The binder covered a largely helical surface of a transposase from the Terrabacteria group, where small and hydrophobic side chains lay among charged ones and short loops. The binder was a nanobody of 115 residues, numbered here sequentially along its chain rather than by an antibody scheme.

Target sequence: MGKRLNEETRLQIVKEALAGIKVGVLARMYTIHPETIRGWIREHRDEITPDEIPLADEHVQELQRLQEVESRYEKAVKVLGEKELEIEILRELLKKKNPAYLKPTK

Starting nanobody: QVQLVESGGGLVQAGGSLRLSCAASGFTYNINIMAWYRQAPGKEREWVAAIFVEVDYTKYADSVKGRFTISRDNAKNTVYLQMNSLKPEDTAVYYCYVLGLRRYWGQGTQVTVSA

Predicted structure:
């Protein structure tokens, strides 16, 4: 049987999710399996109104900023991967025409 | 500059319908909650309907369930409130609310429901 968080902490995590923090970010921050958090969201979302969302809270603002940084990182990694694939395609085309011009990069 | 522009208010007879719109502009980050509040004369501002964007969940106050529908147009960053079967008790200034990194409020649009 795994460790259980008290009701207050579970409700706080659900409120952070309703405030727009992705479940993946919450799962990593609190070291909780994402499906556990999704279950808490389904259980508690009917109990929470927009007035109860912790607003102007520096904690929530920091989680939103962390989420934005992570999103930018993921996009940057994707673009790098696409560019690396494009470079490999161009190298193959150059090999077919003139292999002596190719210089490997690391 | 963040702006919320409300429209669609007015005078309507009981049993009638109105559709409120709120166009959100100037946001450089994700919008996390879109909602409508209302304030009747002599009363505190109260929540009416909300969309919790990340969890894709929509919630209504008990007083408007079955009569009001909140929706959004993802392409236009616009939130709507379709108000059907209007009652004199629905008379209020209706405010658009958006939560991004901060809370933002519209200036309000008057809805008046005559008997």
């Amino acid at each position: 049987m795994g460790k259980r968080l008290n009701e207050e902490t579970r409700l706080q995590i659900v409120k952070e999710a309703l405030a727009g923090i992705k479940v993946g970010v919450l799962a990593r921050m609190y070291t909780i399996h994402p499906e556990t958090i999704r279950g808490w969201i389904r259980e508690h979302r009917d109990e929470i109104t927009p007035d109860e969302i912790p607003l102007a809270d520096e904690h929530v603002q920091e989680l939103q900023r962390l989420q934005e940084v992570e999103s930018r990182y993921e996009k940057a990694v994707k673009v790098l991967g696409e560019k690396e694939l494009e470079i490999e395609i161009l190298r193959e085309l150059l090999k077919k025409k003139n292999p002596a011009y190719l210089k490997p990069t690391k | 500059q963040v702006q919320l522009v409300e429209s669609g208010g007015g005078l309507v007879q009981a049993g009638g319908s109105l559709r409120l719109s709120c166009a959100a502009s100037g946001f450089t980050y994700n919008i996390n909650i879109m909602a409508w509040y209302r304030q009747a004369p002599g009363k505190e501002r109260e929540w009416v309907a909300a969309i919790f964007v990340e969890v894709d969940y929509t919630k209504y106050a008990d007083s408007v369930k079955g009569r009001f529908t909140i929706s959004r147009d993802n392409a236009k960053n616009t939130v709507y409130l379709q108000m059907n079967s209007l009652k004199p008790e629905d008379t209020a200034v209706y405010y658009c609310y958006v939560l991004g990194l901060r809370r933002y409020w519209g200036q309000g649009t008057q809805v008046t429901v005559s008997a």

All structures and outcomes below were computed, and none was checked by experiment. Each variant was built on the best design so far, called the template, and compared with it. Edits were always in the binder.

Once Asn32 to Phe was made in CDR1, the binder was predicted to grip the target more loosely than the template did. Asn32 had packed against the target's Ala19 and Gly20 and hydrogen-bonded to the Ala19 backbone. Phenylalanine kept the packing and reached the target's Gln64, but could not make the hydrogen bond, which was probably worth more than the added contact. Asn32 stayed.

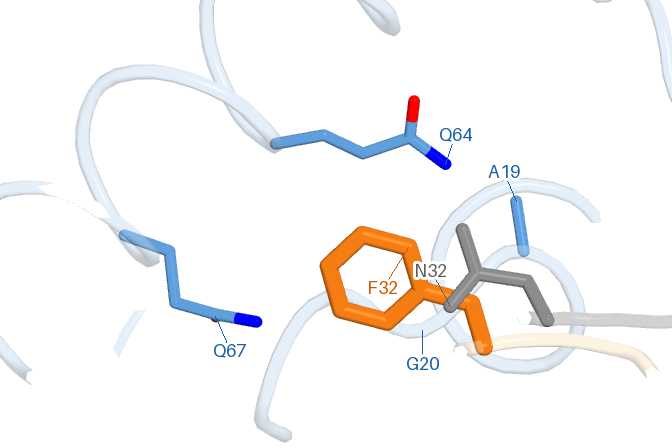
Asn32 to Phe near the target's Ala19, Gly20, Gln64 and Gln67, with the old side chain gray, the new one orange and target residues blue. Only one of the repeated predictions is pictured each time, with dashes for its possible hydrogen bonds; the description keeps to bonds found in a majority of the models.

As far as predicted binding went, Phe52 to Leu in CDR2 was severely detrimental. The ring had rested on the target's Leu18, Pro50 and Ile53, and with leucine the model could not place the binder reliably. Leucine is hydrophobic too, but presumably lacked the broad, flat face to cover this patch. The edit was dropped.

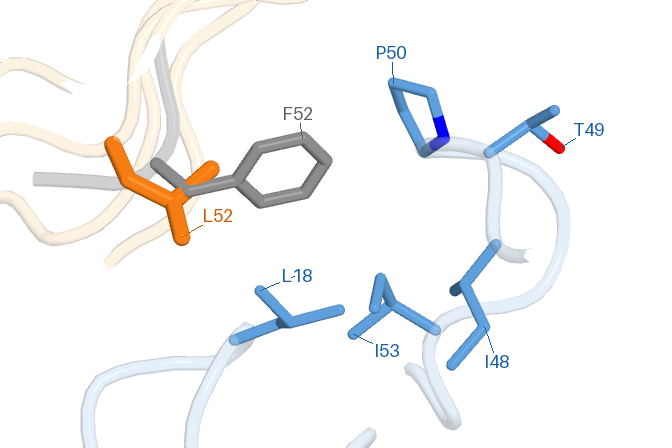
Phe52 to Leu, laid onto the template's pose, with the target's Leu18, Ile48, Thr49, Pro50 and Ile53.

The joint effect of Tyr57 to Phe in CDR2 and Leu101 to Arg in CDR3 on computed binding was favorable. Phe57 gave up tyrosine's hydrogen bond to the target's Asp46 but packed against both Arg45 and Asp46. Leu101 had lain against the target's Gln64, whereas the longer, positive Arg101 formed a salt bridge with its Glu68. The binder's Tyr37 also gained packing on the target's Asp51. Neither edit was tried alone, so the credit could not be divided. Both entered the template.

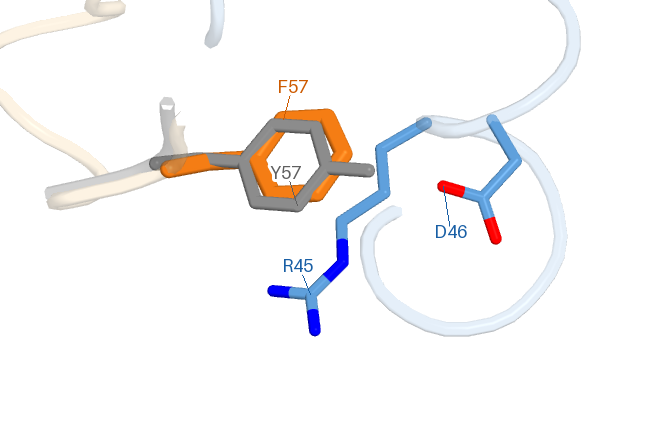
Tyr57 to Phe beside the target's Arg45 and Asp46.

Phe52 to Trp brought a large predicted loss in complex formation. Phenylalanine had packed on the target's Leu18 and Pro50, while the tryptophan variant found no dependable binding position. With both a smaller and a larger hydrophobic residue failing, the site appeared to select for shape. Phe52 remained.

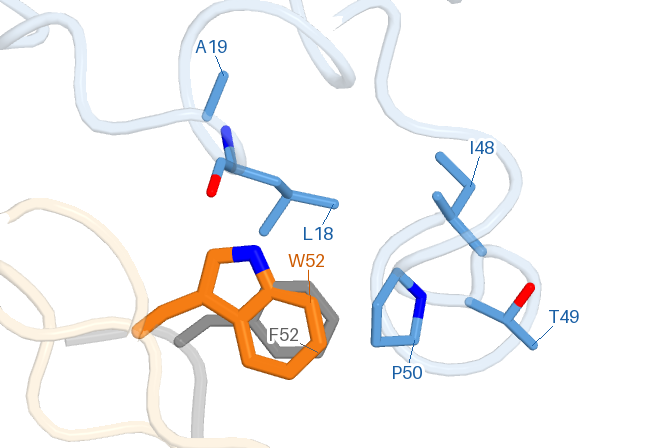
Phe52 to Trp among the target's Leu18, Ala19, Ile48, Thr49 and Pro50.

With Glu54 to Asp in CDR2, modelled binding deteriorated sharply versus the template. Glutamate had packed on the target's Gly20 and Lys22. Aspartate kept the Gly20 contact and even formed a salt bridge with Lys22, but no longer packed against that lysine, and the binder's Val55 lost touch with the target's Ala17. The shorter side chain may have shifted the loop at the expense of packing. Glutamate was retained.

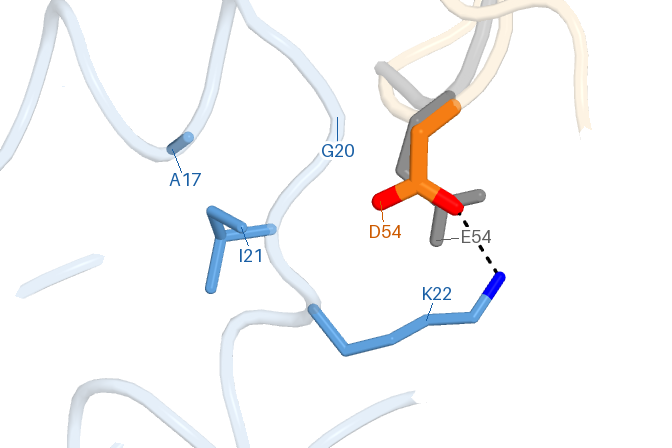
Glu54 to Asp with the target's Ala17, Gly20, Ile21 and Lys22.

The Phe57 to Gly variant was predicted to bind far less strongly than the template. The ring that had lain on the target's Arg45 and Asp46 was gone, and the binder's placement became uncertain. Glycine offers no side chain for packing and may also have loosened the loop. It was discarded.

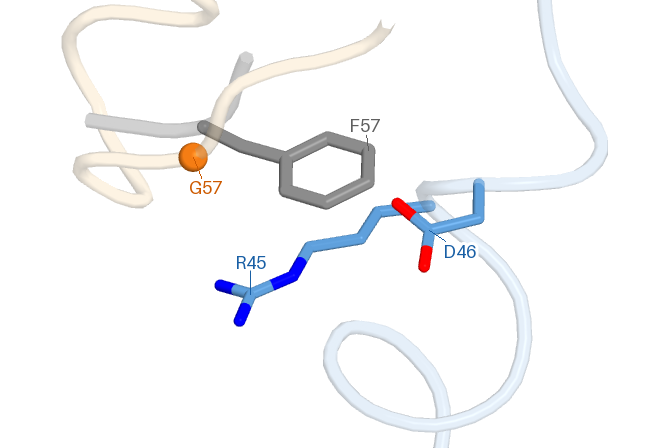
Phe57 to Gly next to the target's Arg45 and Asp46.

Once Phe57 to Ser was made, the expected grip was much looser than the template's. A small hydroxyl group might seem suited to the target's charged Arg45 and Asp46, yet no convincing complex emerged. The ring's surface area apparently mattered more than polarity, and serine was set aside.

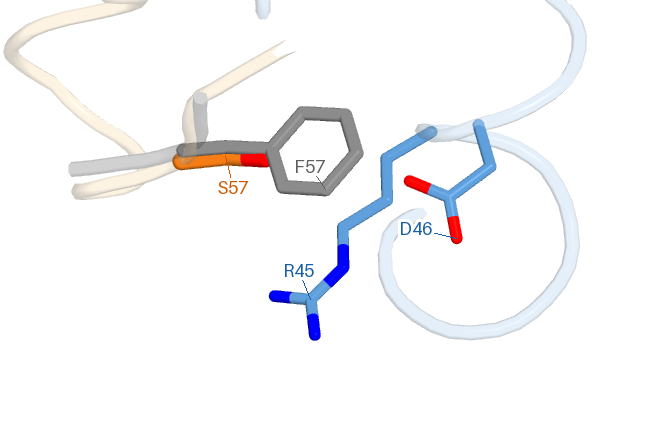
Phe57 to Ser with the target's Arg45 and Asp46.

For predicted binding, Phe57 to Met was strongly detrimental. Methionine supplied hydrophobic bulk, but again the model could not settle on an arrangement. This suggested that the target's Arg45 and Asp46 were better covered by a rigid aromatic face than by a flexible chain. Phe57 stayed.

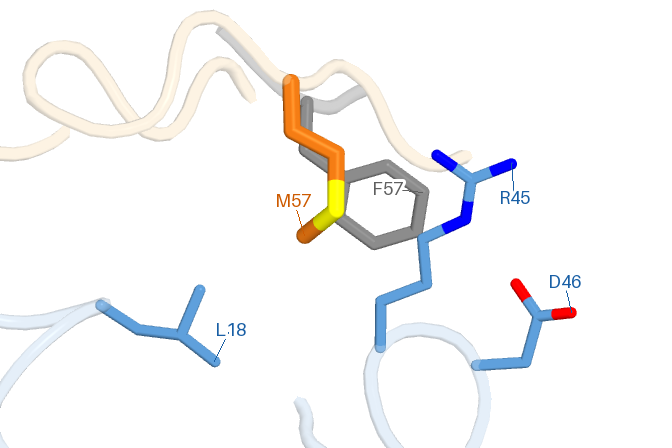
Phe57 to Met near the target's Leu18, Arg45 and Asp46.

The effect of Arg103 to Met in CDR3 on computed binding was about neutral. Arginine had hydrogen-bonded to the backbone of the target's Ile53 and packed on its Leu55. Methionine kept only the packing, and the binder's Tyr37 stopped packing on the target's Asp51. Neither lost contact seemed to count for much, and the template was unchanged.

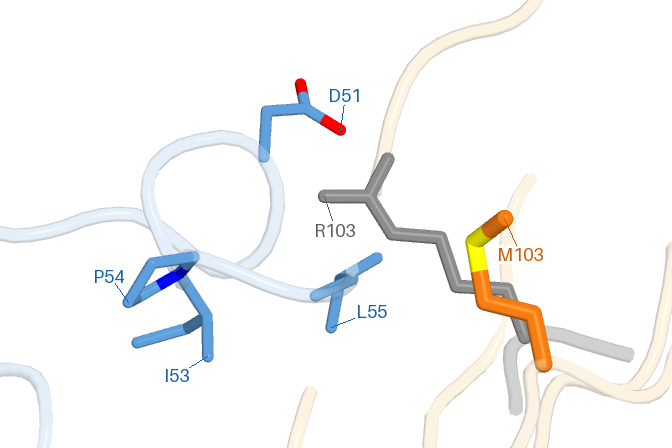
Arg103 to Met with the target's Asp51, Ile53, Pro54 and Leu55.

Arg103 to Glu made little predicted difference to complex formation. Glutamate likewise packed on the target's Leu55 and lost the same two contacts. Since positive, neutral and negative side chains performed alike, charge was probably unimportant here. Arginine was left in place.

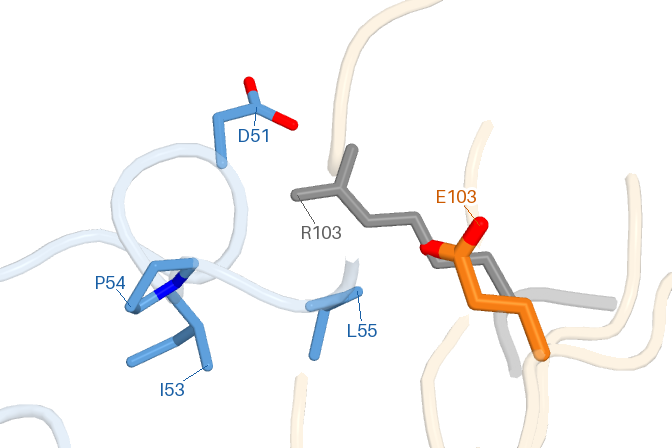
Arg103 to Glu with the target's Asp51, Ile53, Pro54 and Leu55.

With Tyr29 to His in CDR1, modelled binding held roughly steady. Tyrosine had only grazed the target's Glu68, and histidine made no lasting contact, so there seemed to be little to lose. The template kept Tyr29.

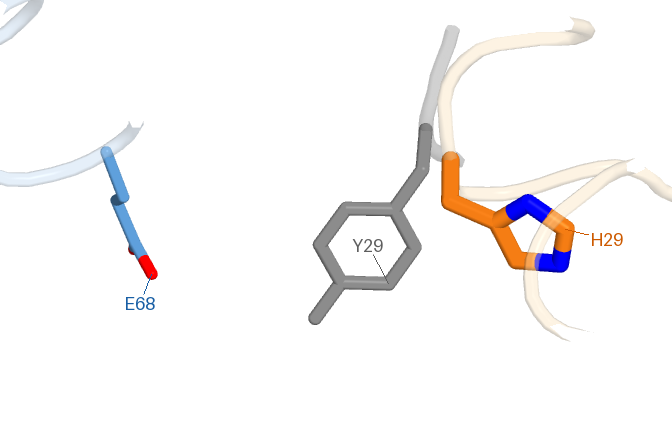
Tyr29 to His near the target's Glu68.

The Lys59 to His variant, edited in CDR2, was predicted to bind about as strongly as the template. Both residues hydrogen-bonded to the backbone of the target's Asp46, while packing moved from its Ile48 and Thr49 to Asp46 itself. The preserved hydrogen bond may explain the tolerance. Lys59 was kept.

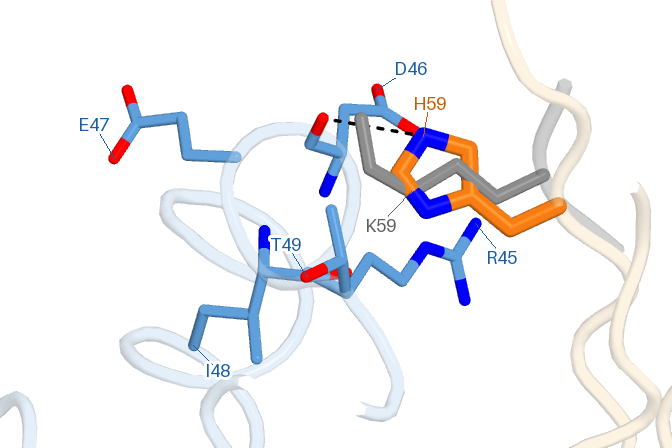
Lys59 to His along the target's Arg45, Asp46, Glu47, Ile48 and Thr49.

Once Leu99 to Thr was made in CDR3, the binder was expected to grip more tightly than the template did. Leucine had merely brushed the target's Ala19 and Ile53, whereas threonine packed on its Leu55. Elsewhere, the binder's Glu54 gained a salt bridge with the target's Lys22. The compact side chain may have let the binder seat itself better. This variant became the template.

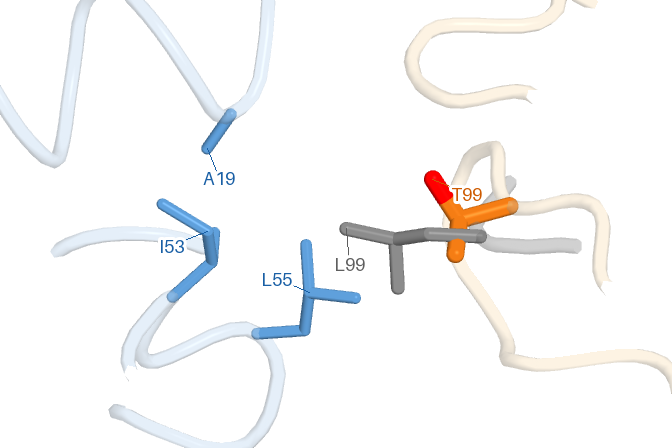
Leu99 to Thr among the target's Ala19, Ile53 and Leu55.

As far as predicted binding went, Tyr29 to Phe together with Phe57 to Val was highly detrimental. In the template, Tyr29 packed on the target's Glu68 and Phe57 on its Arg45 and Asp46, but the variant had no trustworthy placement. Earlier results made the loss of the ring at binder position 57 the likelier cause, although this variant could not separate the edits. Neither was kept.

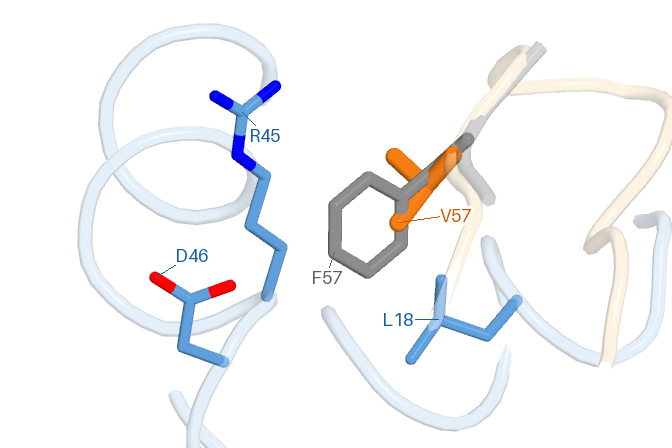
Phe57 to Val near the target's Leu18, Arg45 and Asp46.

The effect of Ile33 to Ala in CDR1 on computed binding was very unfavorable. Isoleucine had packed against the target's Ile53, and with alanine the complex was no longer well defined. A lone methyl group probably left a gap at this hydrophobic contact. Ile33 remained.

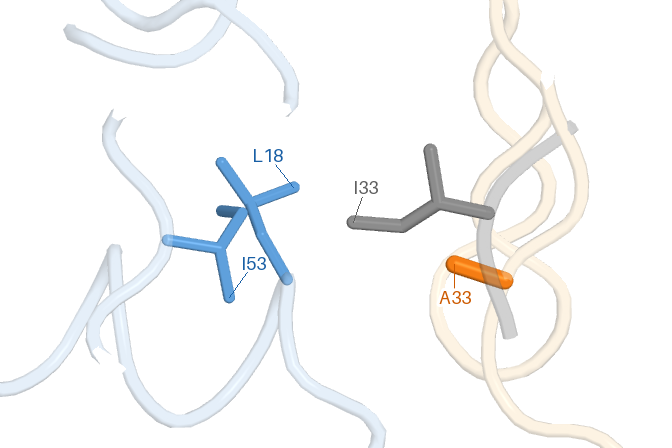
Ile33 to Ala with the target's Leu18 and Ile53.

Gly100 to Ser in CDR3 brought a predicted gain in complex formation. The glycine backbone had hydrogen-bonded to the target's Gln64, whereas serine made no consistent target contact, so the contacts did not explain the gain. Serine may have restrained the loop in a useful shape. The edit was adopted.

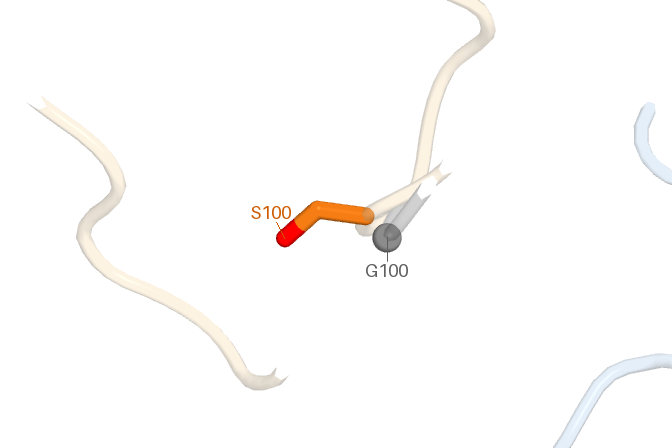
Gly100 to Ser, with no target residue close enough to be drawn.

That variant was the best overall, combining Tyr57 to Phe, Leu99 to Thr, Gly100 to Ser and Leu101 to Arg. Its interface was modelled with confidence, and it was predicted to bind far better than the starting nanobody.

Final nanobody: QVQLVESGGGLVQAGGSLRLSCAASGFTYNINIMAWYRQAPGKEREWVAAIFVEVDFTKYADSVKGRFTISRDNAKNTVYLQMNSLKPEDTAVYYCYVTSRRRYWGQGTQVTVSA

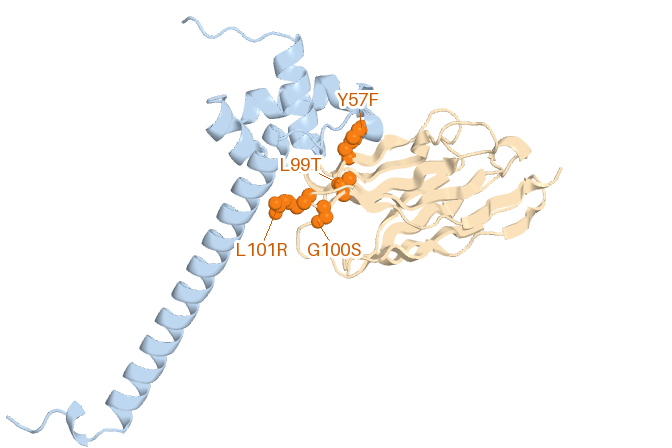
The whole final complex, with the target pale blue, the binder pale orange and the side chains that differ from the start as orange spheres.

The predictions favored a binder that covered the target's Leu18, Pro50 and Ile53 with Phe52, supported by the hydrophobic bulk of Ile33, and laid an aromatic ring at position 57 over the target's Arg45 and Asp46. They preferred the longer acid, Glu54, beside the target's Lys22, and the small, polar Asn32 by its Ala19 and Gly20. In CDR3 they favored compact Thr99 and Ser100, while Arg101, paired with the target's Glu68, helped only as far as could be judged from a double edit. The binder's framework residues Tyr37 and Trp47 contacted the target's Thr49 to Asp51 stretch but were never varied, and binder positions 29, 59 and 103 tolerated the single edits tried. The changes to avoid in the binder were resizing Phe52, removing the ring at 57, shortening Ile33 or Glu54, and putting a bulky nonpolar ring at 32.